Target, an alpha/beta hydrolase-fold protein from Priestia koreensis: MQSDTAMAGSSSGGVISTYAMCRYPSIFTRVAALSNAYWLCQQEIETLLEESDLSDVKRFYFDVGTNEQTATFGSDVYLHSNRSVKELLDRTDVPHRFDIIEDAVHNEIAWRERFPAILRYLYEK

Starting design, a 64-residue minibinder: MKPTREEVREIVKELIPSNKKSVAFVEEEKGARYEIEELDLSESDPLLAALGGRVFIIRKIPPQ

A model of the two together, with the target as the first chain:
Amino acid sequence: MQSDTAMAGSSSGGVISTYAMCRYPSIFTRVAALSNAYWLCQQEIETLLEESDLSDVKRFYFDVGTNEQTATFGSDVYLHSNRSVKELLDRTDVPHRFDIIEDAVHNEIAWRERFPAILRYLYEK
Amino acid sequence: MKPTREEVREIVKELIPSNKKSVAFVEEEKGARYEIEELDLSESDPLLAALGGRVFIIRKIPPQ
């Protein structure tokens, strides 16, 4: 039962879920991080991703919508932030999937809509 | 090497000091079942709370 534990999160919760993967990769072996606010701590989270032993990670899904603007930051900040993490992970052996979701916005309805497919990805064999 | 539910909960408290949980059970079309536990971010750092978003702990339930 415990070997199939996943953590999933959106926005700041996506950052938290990515951090949990880095700190406890033998526990959170499956992580989904959606519409991630990596720009909050870009260098810190990328350093963790580079320096952590992620060999126990079985699935890492992360994504970003093209229409993520919030009151404070435009969609380009979210897109650039998540693409930078993608480029980093492409240089590693961590099993990962990155999706850019056309027209997706920064809200709970958008995240709930795509969650069933993401859940299936996390646990497919 | 499999952590217990209590061990996972203690680690989650370190990551998210304020925990308010709701639990749901989900069954998809092919019969796979999941336990999904939501963690409450509303009492976390004000910047993190203002960005919105949710966090879930998910466990796949073995077939009966």
């Amino acid at each position: 039962m415990q070997s199939d534990t996943a953590m999933a999160g959106s926005s700041s919760g996506g950052v938290i879920s990515t951090y949990a993967m880095c700190r406890y990769p033998s526990i959170f072996t499956r992580v989904a991080a959606l519409s991630n606010a990596y720009w909050l701590c870009q260098q810190e989270i990328e350093t963790l991703l580079e320096e952590s032993d992620l060999s126990d990670v079985k699935r890492f899904y992360f994504d970003v919508g093209t229409n993520e603007q919030t009151a404070t930051f435009g969609s380009d900040v979210y897109l650039h932030s998540n693409r930078s993490v993608k480029e980093l992970l492409d240089r590693t052996d961590v099993p990962h999937r990155f999706d850019i979701i056309e027209d997706a916005v920064h809200n709970e309805i958008a995240w709930r809509e795509r969650f069933p497919a993401i859940l299936r990805y996390l646990y497919e064999k | 090497m499999k952590p217990t539910r209590e061990e996972v909960r203690e680690i989650v408290k370190e990551l998210i000091p304020s925990n308010k949980k709701s639990v749901a059970f989900v069954e998809e079309e092919k019969g796979a079942r999941y336990e999904i536990e939501e963690l409450d971010l509303s009492e976390s750092d004000p910047l993190l709370a203002a960005l919105g978003g949710r966090v879930f702990i998910i466990r796949k339930i073995p077939p009966q």

The binder's third strand pairs with the target's Ala6–Ser10 strand, while its helices and second strand cover target residues including Tyr24, Phe28, Leu40, Leu119 and Tyr123. All structures and binding changes here are computed, not measured.

## Trial 1

Q: Does P3M+I11E+I57L+R59Y leave predicted binding better or worse than the starting design's?

A: Neither; it looks about equal. Met3 loses the target's Ile27 and Glu11 loses its Tyr24, while Leu57 moves from Met7 to Phe28 and Tyr59 settles against Thr5. Gains and losses may cancel. The start remains the working design.

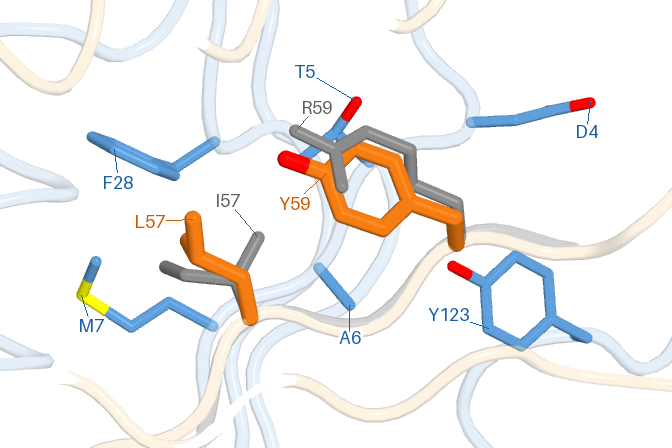
I57L and R59Y near target Thr5, Met7 and Phe28, with old side chains gray, new ones orange and target residues blue. These views use one predicted model apiece and draw its polar contacts as dashes; the text counts only contacts that most of the models share.

## Trial 2

Q: How does R59Y alone affect the bound state?

A: It is predicted to be stabilised. On the third strand, Arg59 only grazes the target's Asp4, Thr5 and Tyr123. Tyr59 rests against Thr5, where a flat ring plausibly fits better than a flexible, charged chain. Binder Ile36 also gains target Phe115, though some other contacts lapse. This becomes the working design.

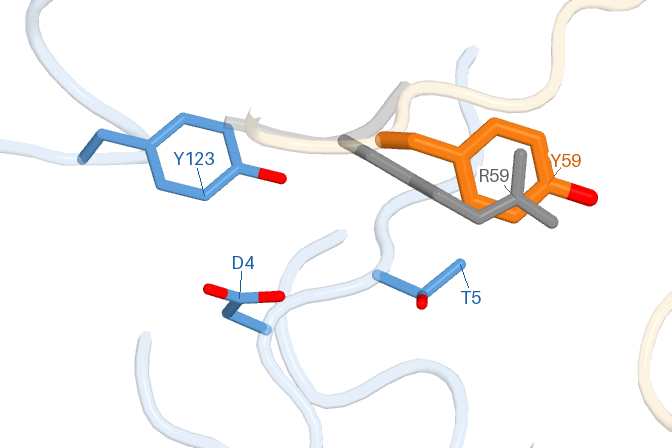
R59Y beside target Asp4, Thr5 and Tyr123.

## Trial 3

Q: How does binding shift, if at all, with L48N?

A: No real shift is predicted. This second-helix residue trades contact with the target's Ile16 for Ser12 and keeps its backbone hydrogen bond to Ser12, which needs no particular side chain. Leu48 stays.

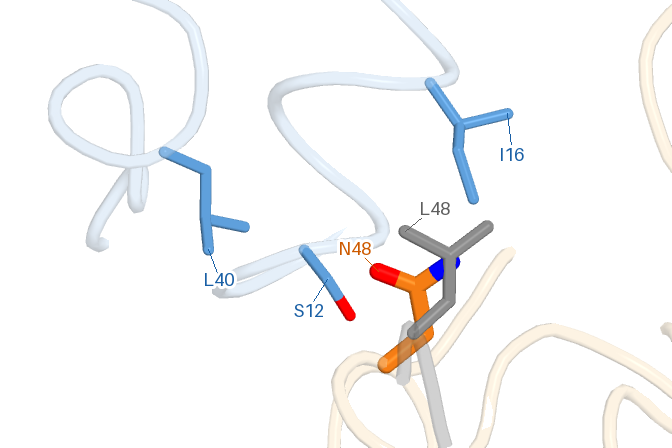
L48N near target Ser12, Ile16 and Leu40.

## Trial 4

Q: Would the M1F variant bind better or worse than the working design?

A: About the same, by prediction. The binder's first residue, previously against the target's Met1, now reaches Ile27 and forms backbone hydrogen bonds with Met1 and Ser3. Contacts between mobile chain ends may count for little. The swap is dropped.

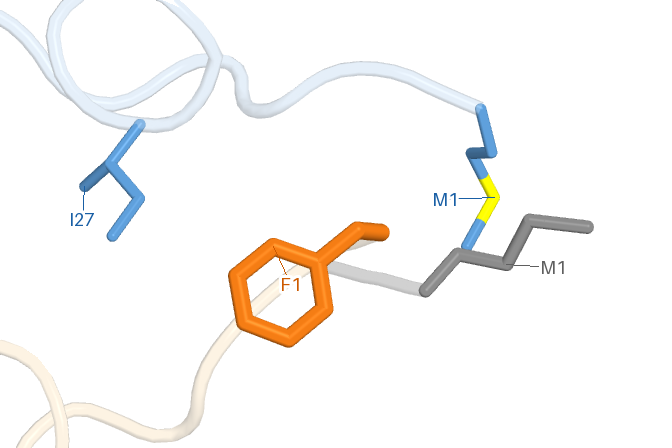
M1F with target Met1 and Ile27.

## Trial 5

Q: Is G52S better, worse or the same for binding?

A: The same, as modelled. In the loop after the second helix, Gly52 has no lasting target contact and serine only brushes the target's Trp111. A small side chain seems tolerated, but Gly52 stays.

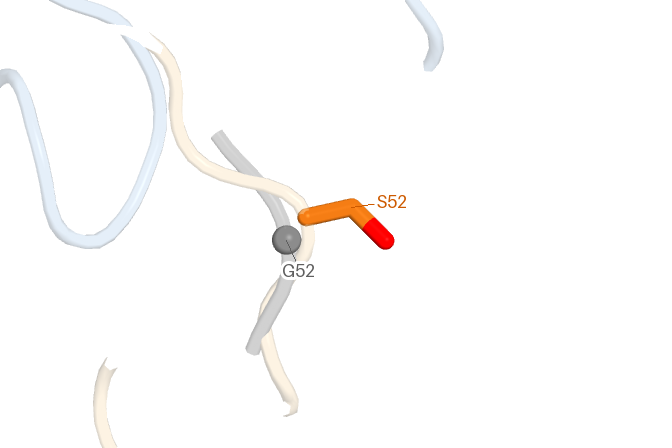
G52S, with no target residue close enough to draw.

## Trial 6

Q: Suppose we introduce I57Y. What happens to binding?

A: Predicted binding decreases sharply. Both side chains only skim the target's strand around Thr5 and Ala6, but binder Ile58 loses target Tyr123 and Ile36 loses Phe115. The bulky ring may unsettle the paired strands. Ile57 stays.

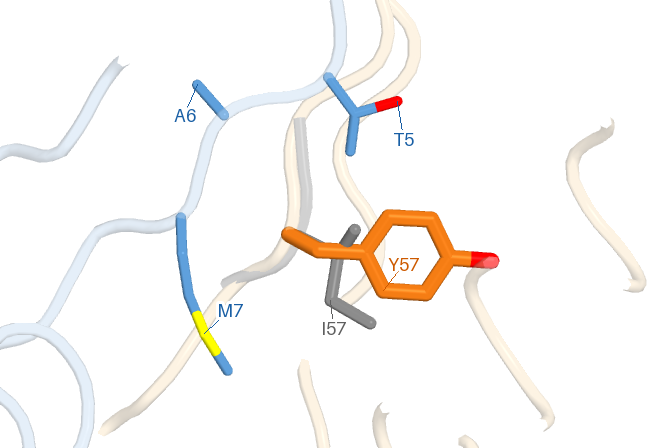
I57Y beside target Thr5, Ala6 and Met7.

## Trial 7

Q: Does I58T leave binding better or worse?

A: Worse, in the prediction. Ile58, on the third strand, nestles among the target's Ala6, Phe115, Leu119 and Tyr123. Threonine keeps the backbone bond to Ala6 and hydrogen-bonds to Tyr123, but packs only against Leu119. Polar bonds apparently cannot replace the lost nonpolar contact, and Ile58 stays.

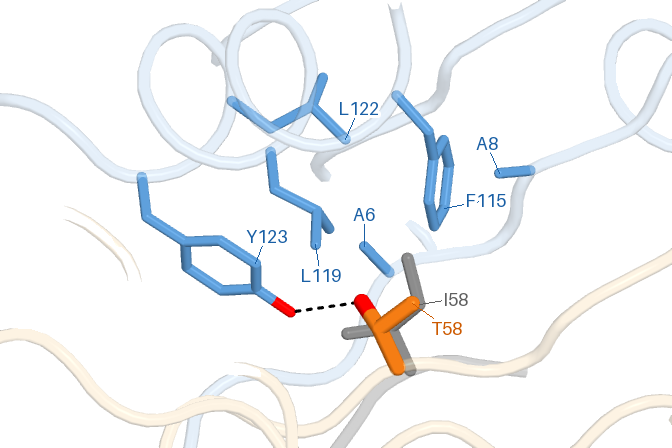
I58T among target Ala6, Phe115, Leu119 and Tyr123.

## Trial 8

Q: What is the impact of K2R+Y34K on the bound state?

A: It is predicted to be strongly destabilised. Binder position 2 hardly meets the target either way. On the second strand, Lys34 still lies against the target's Leu119 and Tyr123, but puts a charge where a ring covered nonpolar surface. That is a plausible cause, though neither swap is tested alone. Both are dropped.

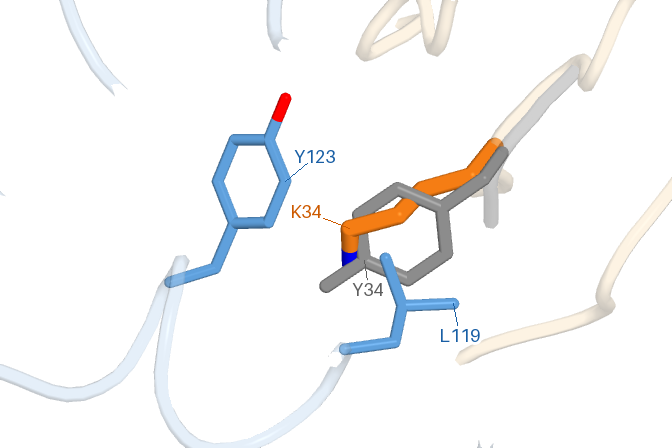
Y34K against target Leu119 and Tyr123.

## Trial 9

Q: Which way, if any, does binding shift with R54K+K60P?

A: Upward, as computed. Loop residue Lys54 keeps arginine's hydrogen bonds to the target's Ser10 and salt bridge to Glu108. Pro60 retains Tyr123, adds Asp4 and may stiffen the end of the third strand. Binder Glu29 also gains a salt bridge to target Arg120. The credit cannot be divided, and both swaps join the working design.

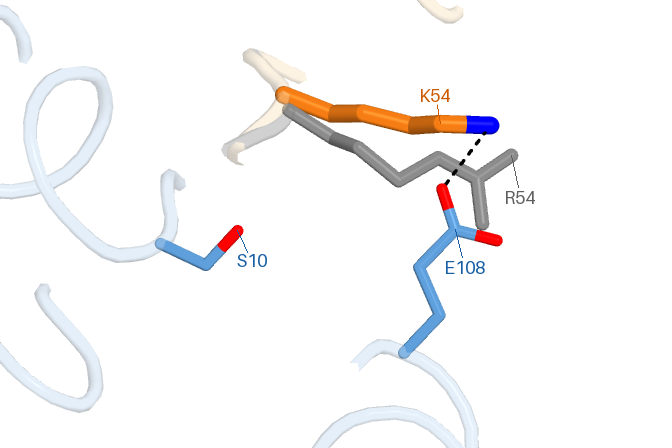
R54K with target Ser10 and Glu108.

## Trial 10

Q: Would E28D+L47I bind better or worse than the working design?

A: Neither; predicted binding is about the same. On the first strand, Asp28 reaches the target's Leu119 and Arg120, where Glu28 has no lasting contact. In the second helix, Ile47 largely withdraws from the target's Leu40. These changes may offset each other, and the pair is dropped.

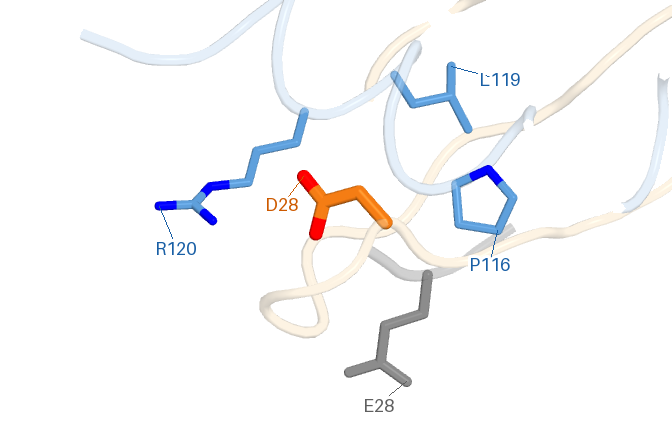
E28D near target Pro116, Leu119 and Arg120, with the old binder laid onto the new pose.

## Trial 11

Q: Is S42N+S44N+L47I+A49K better, worse or the same?

A: Better, by prediction. Binder loop positions 42 and 44 and helix position 49 make no consistent target contact before or after, and Ile47 gives up the target's Leu40. The contacts do not explain the gain. All four swaps are carried forward.

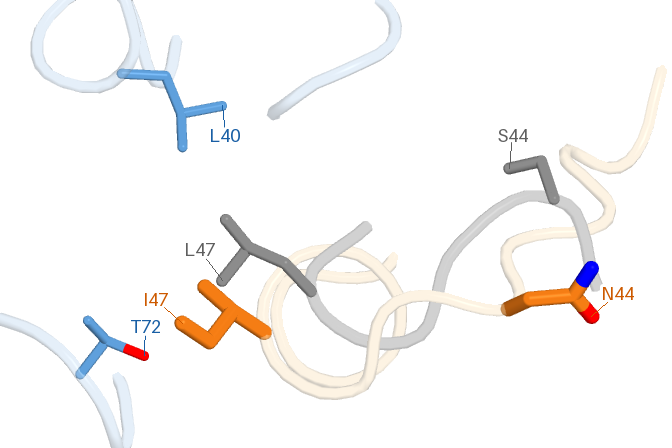
L47I and S44N near target Leu40 and Thr72.

## Trial 12

Q: If we introduce I57L, what happens to binding?

A: It is expected to decrease. Leucine touches the target's Met7 just as isoleucine does, but binder Leu51 loses Leu40 and its backbone bond to Ser11. Together with I57Y, this suggests the strand prefers isoleucine's compact, beta-branched shape; in trial 1, R59Y may have masked the cost. Ile57 stays.

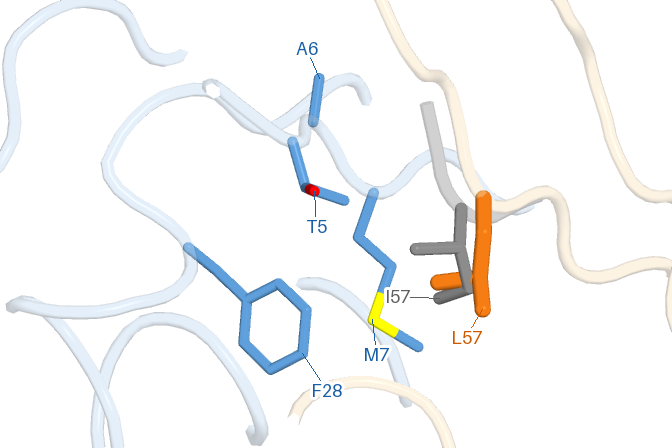
I57L near target Thr5, Ala6, Met7 and Phe28.

## Trial 13

Q: Does K2M+G52L leave binding better or worse?

A: Far worse, as modelled. Lys2 now has a salt bridge to the target's Asp4 and a backbone bond with Met1; methionine trades both for contact with Ser3. Leu52, like glycine, only grazes the target's Ser11 and Ser12, but may strain a loop that tolerated serine. Either swap could be responsible, and neither is kept.

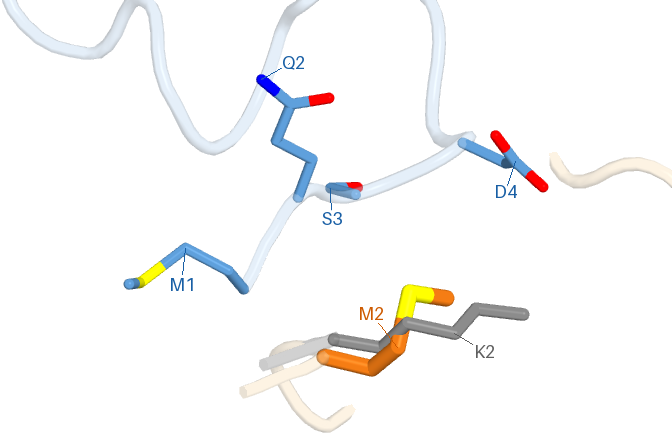
K2M beside target Met1, Gln2, Ser3 and Asp4.

## Trial 14

Q: How does A24D+E28D affect the bound state?

A: It is predicted to be destabilised. Binder position 24, on the first strand, stays clear of the target, while Asp28 again reaches Leu119 and Arg120. Binder Ile57 loses target Met7, and Ile58 loses Tyr123. Aspartate generally suits strands poorly, so two may distort the sheet. Both swaps are dropped.

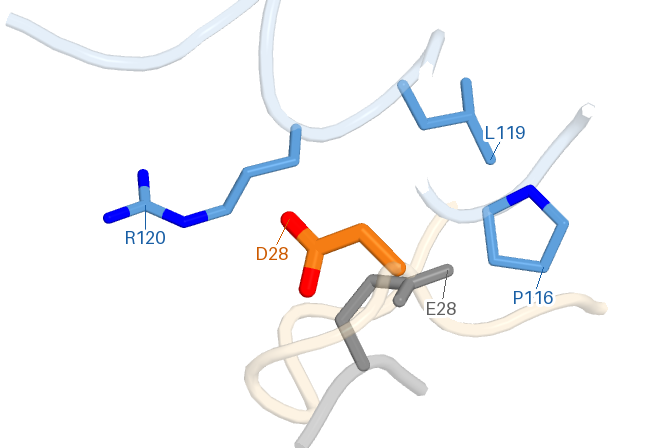
E28D near target Pro116, Leu119 and Arg120.

## Trial 15

Q: Does binding shift with E28L+L41I?

A: Not appreciably, in the prediction. Leu28 leans on the target's Leu119, whereas Glu28 only brushes Arg120. On the second strand, Ile41 loosens leucine's contact with the target's Ile16. One nonpolar contact may simply replace another, and the working design stands.

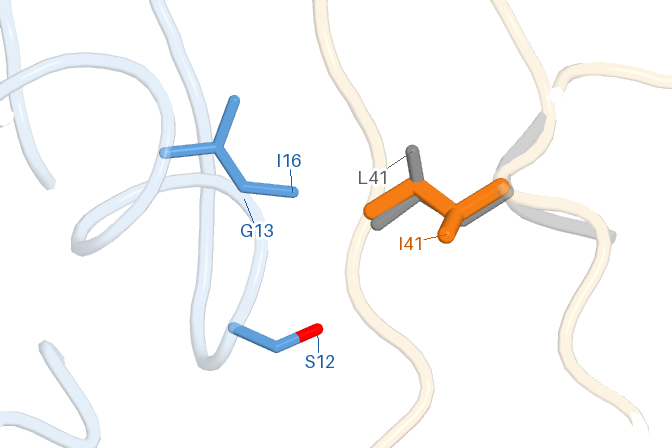
L41I near target Ser12, Gly13 and Ile16.

## Trial 16

Q: Would P3F bind better or worse than the working design?

A: Worse, by prediction. Pro3, in the opening loop, touches the target's Ser3 and Ile27. Phenylalanine keeps only Ile27, and binder Lys2 loses its salt bridge to Asp4. Proline may help position this loop, and it stays.

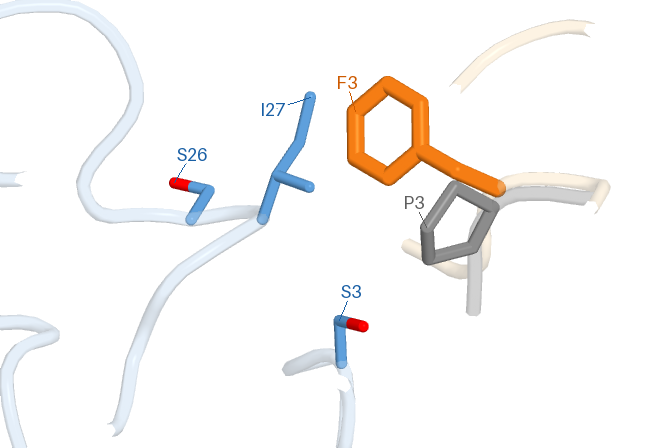
P3F near target Ser3, Ser26 and Ile27.

## What the target wants

The best design comes from trial 11 and carries S42N+S44N+L47I+A49K+R54K+R59Y+K60P. Its predicted binding is far better than the start's, with a confidently modelled interface.

Final sequence: MKPTREEVREIVKELIPSNKKSVAFVEEEKGARYEIEELDLNENDPILKALGGKVFIIYPIPPQ

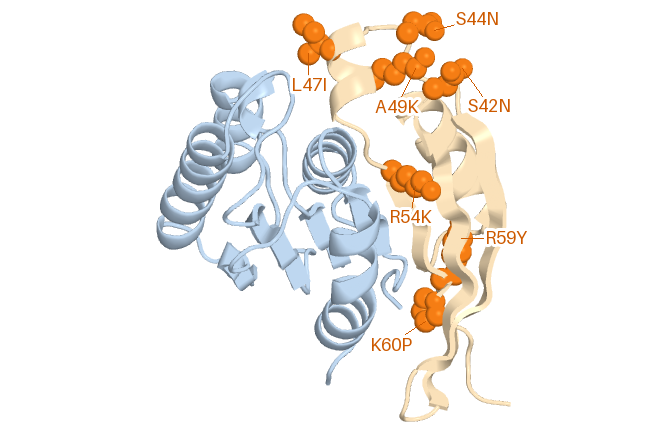
The final complex, with the target pale blue, the binder pale orange and side chains that differ from the start as orange spheres.

The predictions favor a binder strand whose residues 54, 56 and 58 pair with the target's Ser10, Ala8 and Ala6. Along it they favor isoleucine at 57 by the target's Met7, nonpolar Ile58 against Leu119 and Tyr123, and tyrosine at 59 on Thr5. Lys54 near the target's Glu108 and Pro60 help as a pair.

Around that strand, the favored design keeps binder Tyr34 over target Leu119 and Tyr123, Lys2 near Asp4, and Pro3 on Ile27. Binder Val8, Ile11, Leu15 and Leu51 supply further nonpolar contacts, though none is tested alone.

The predictions argue against tyrosine or leucine at 57, threonine at 58 and phenylalanine at 3. Lysine at 34, leucine at 52, aspartate at 24 and replacements for Lys2 are also suspect, but only on the evidence of paired swaps.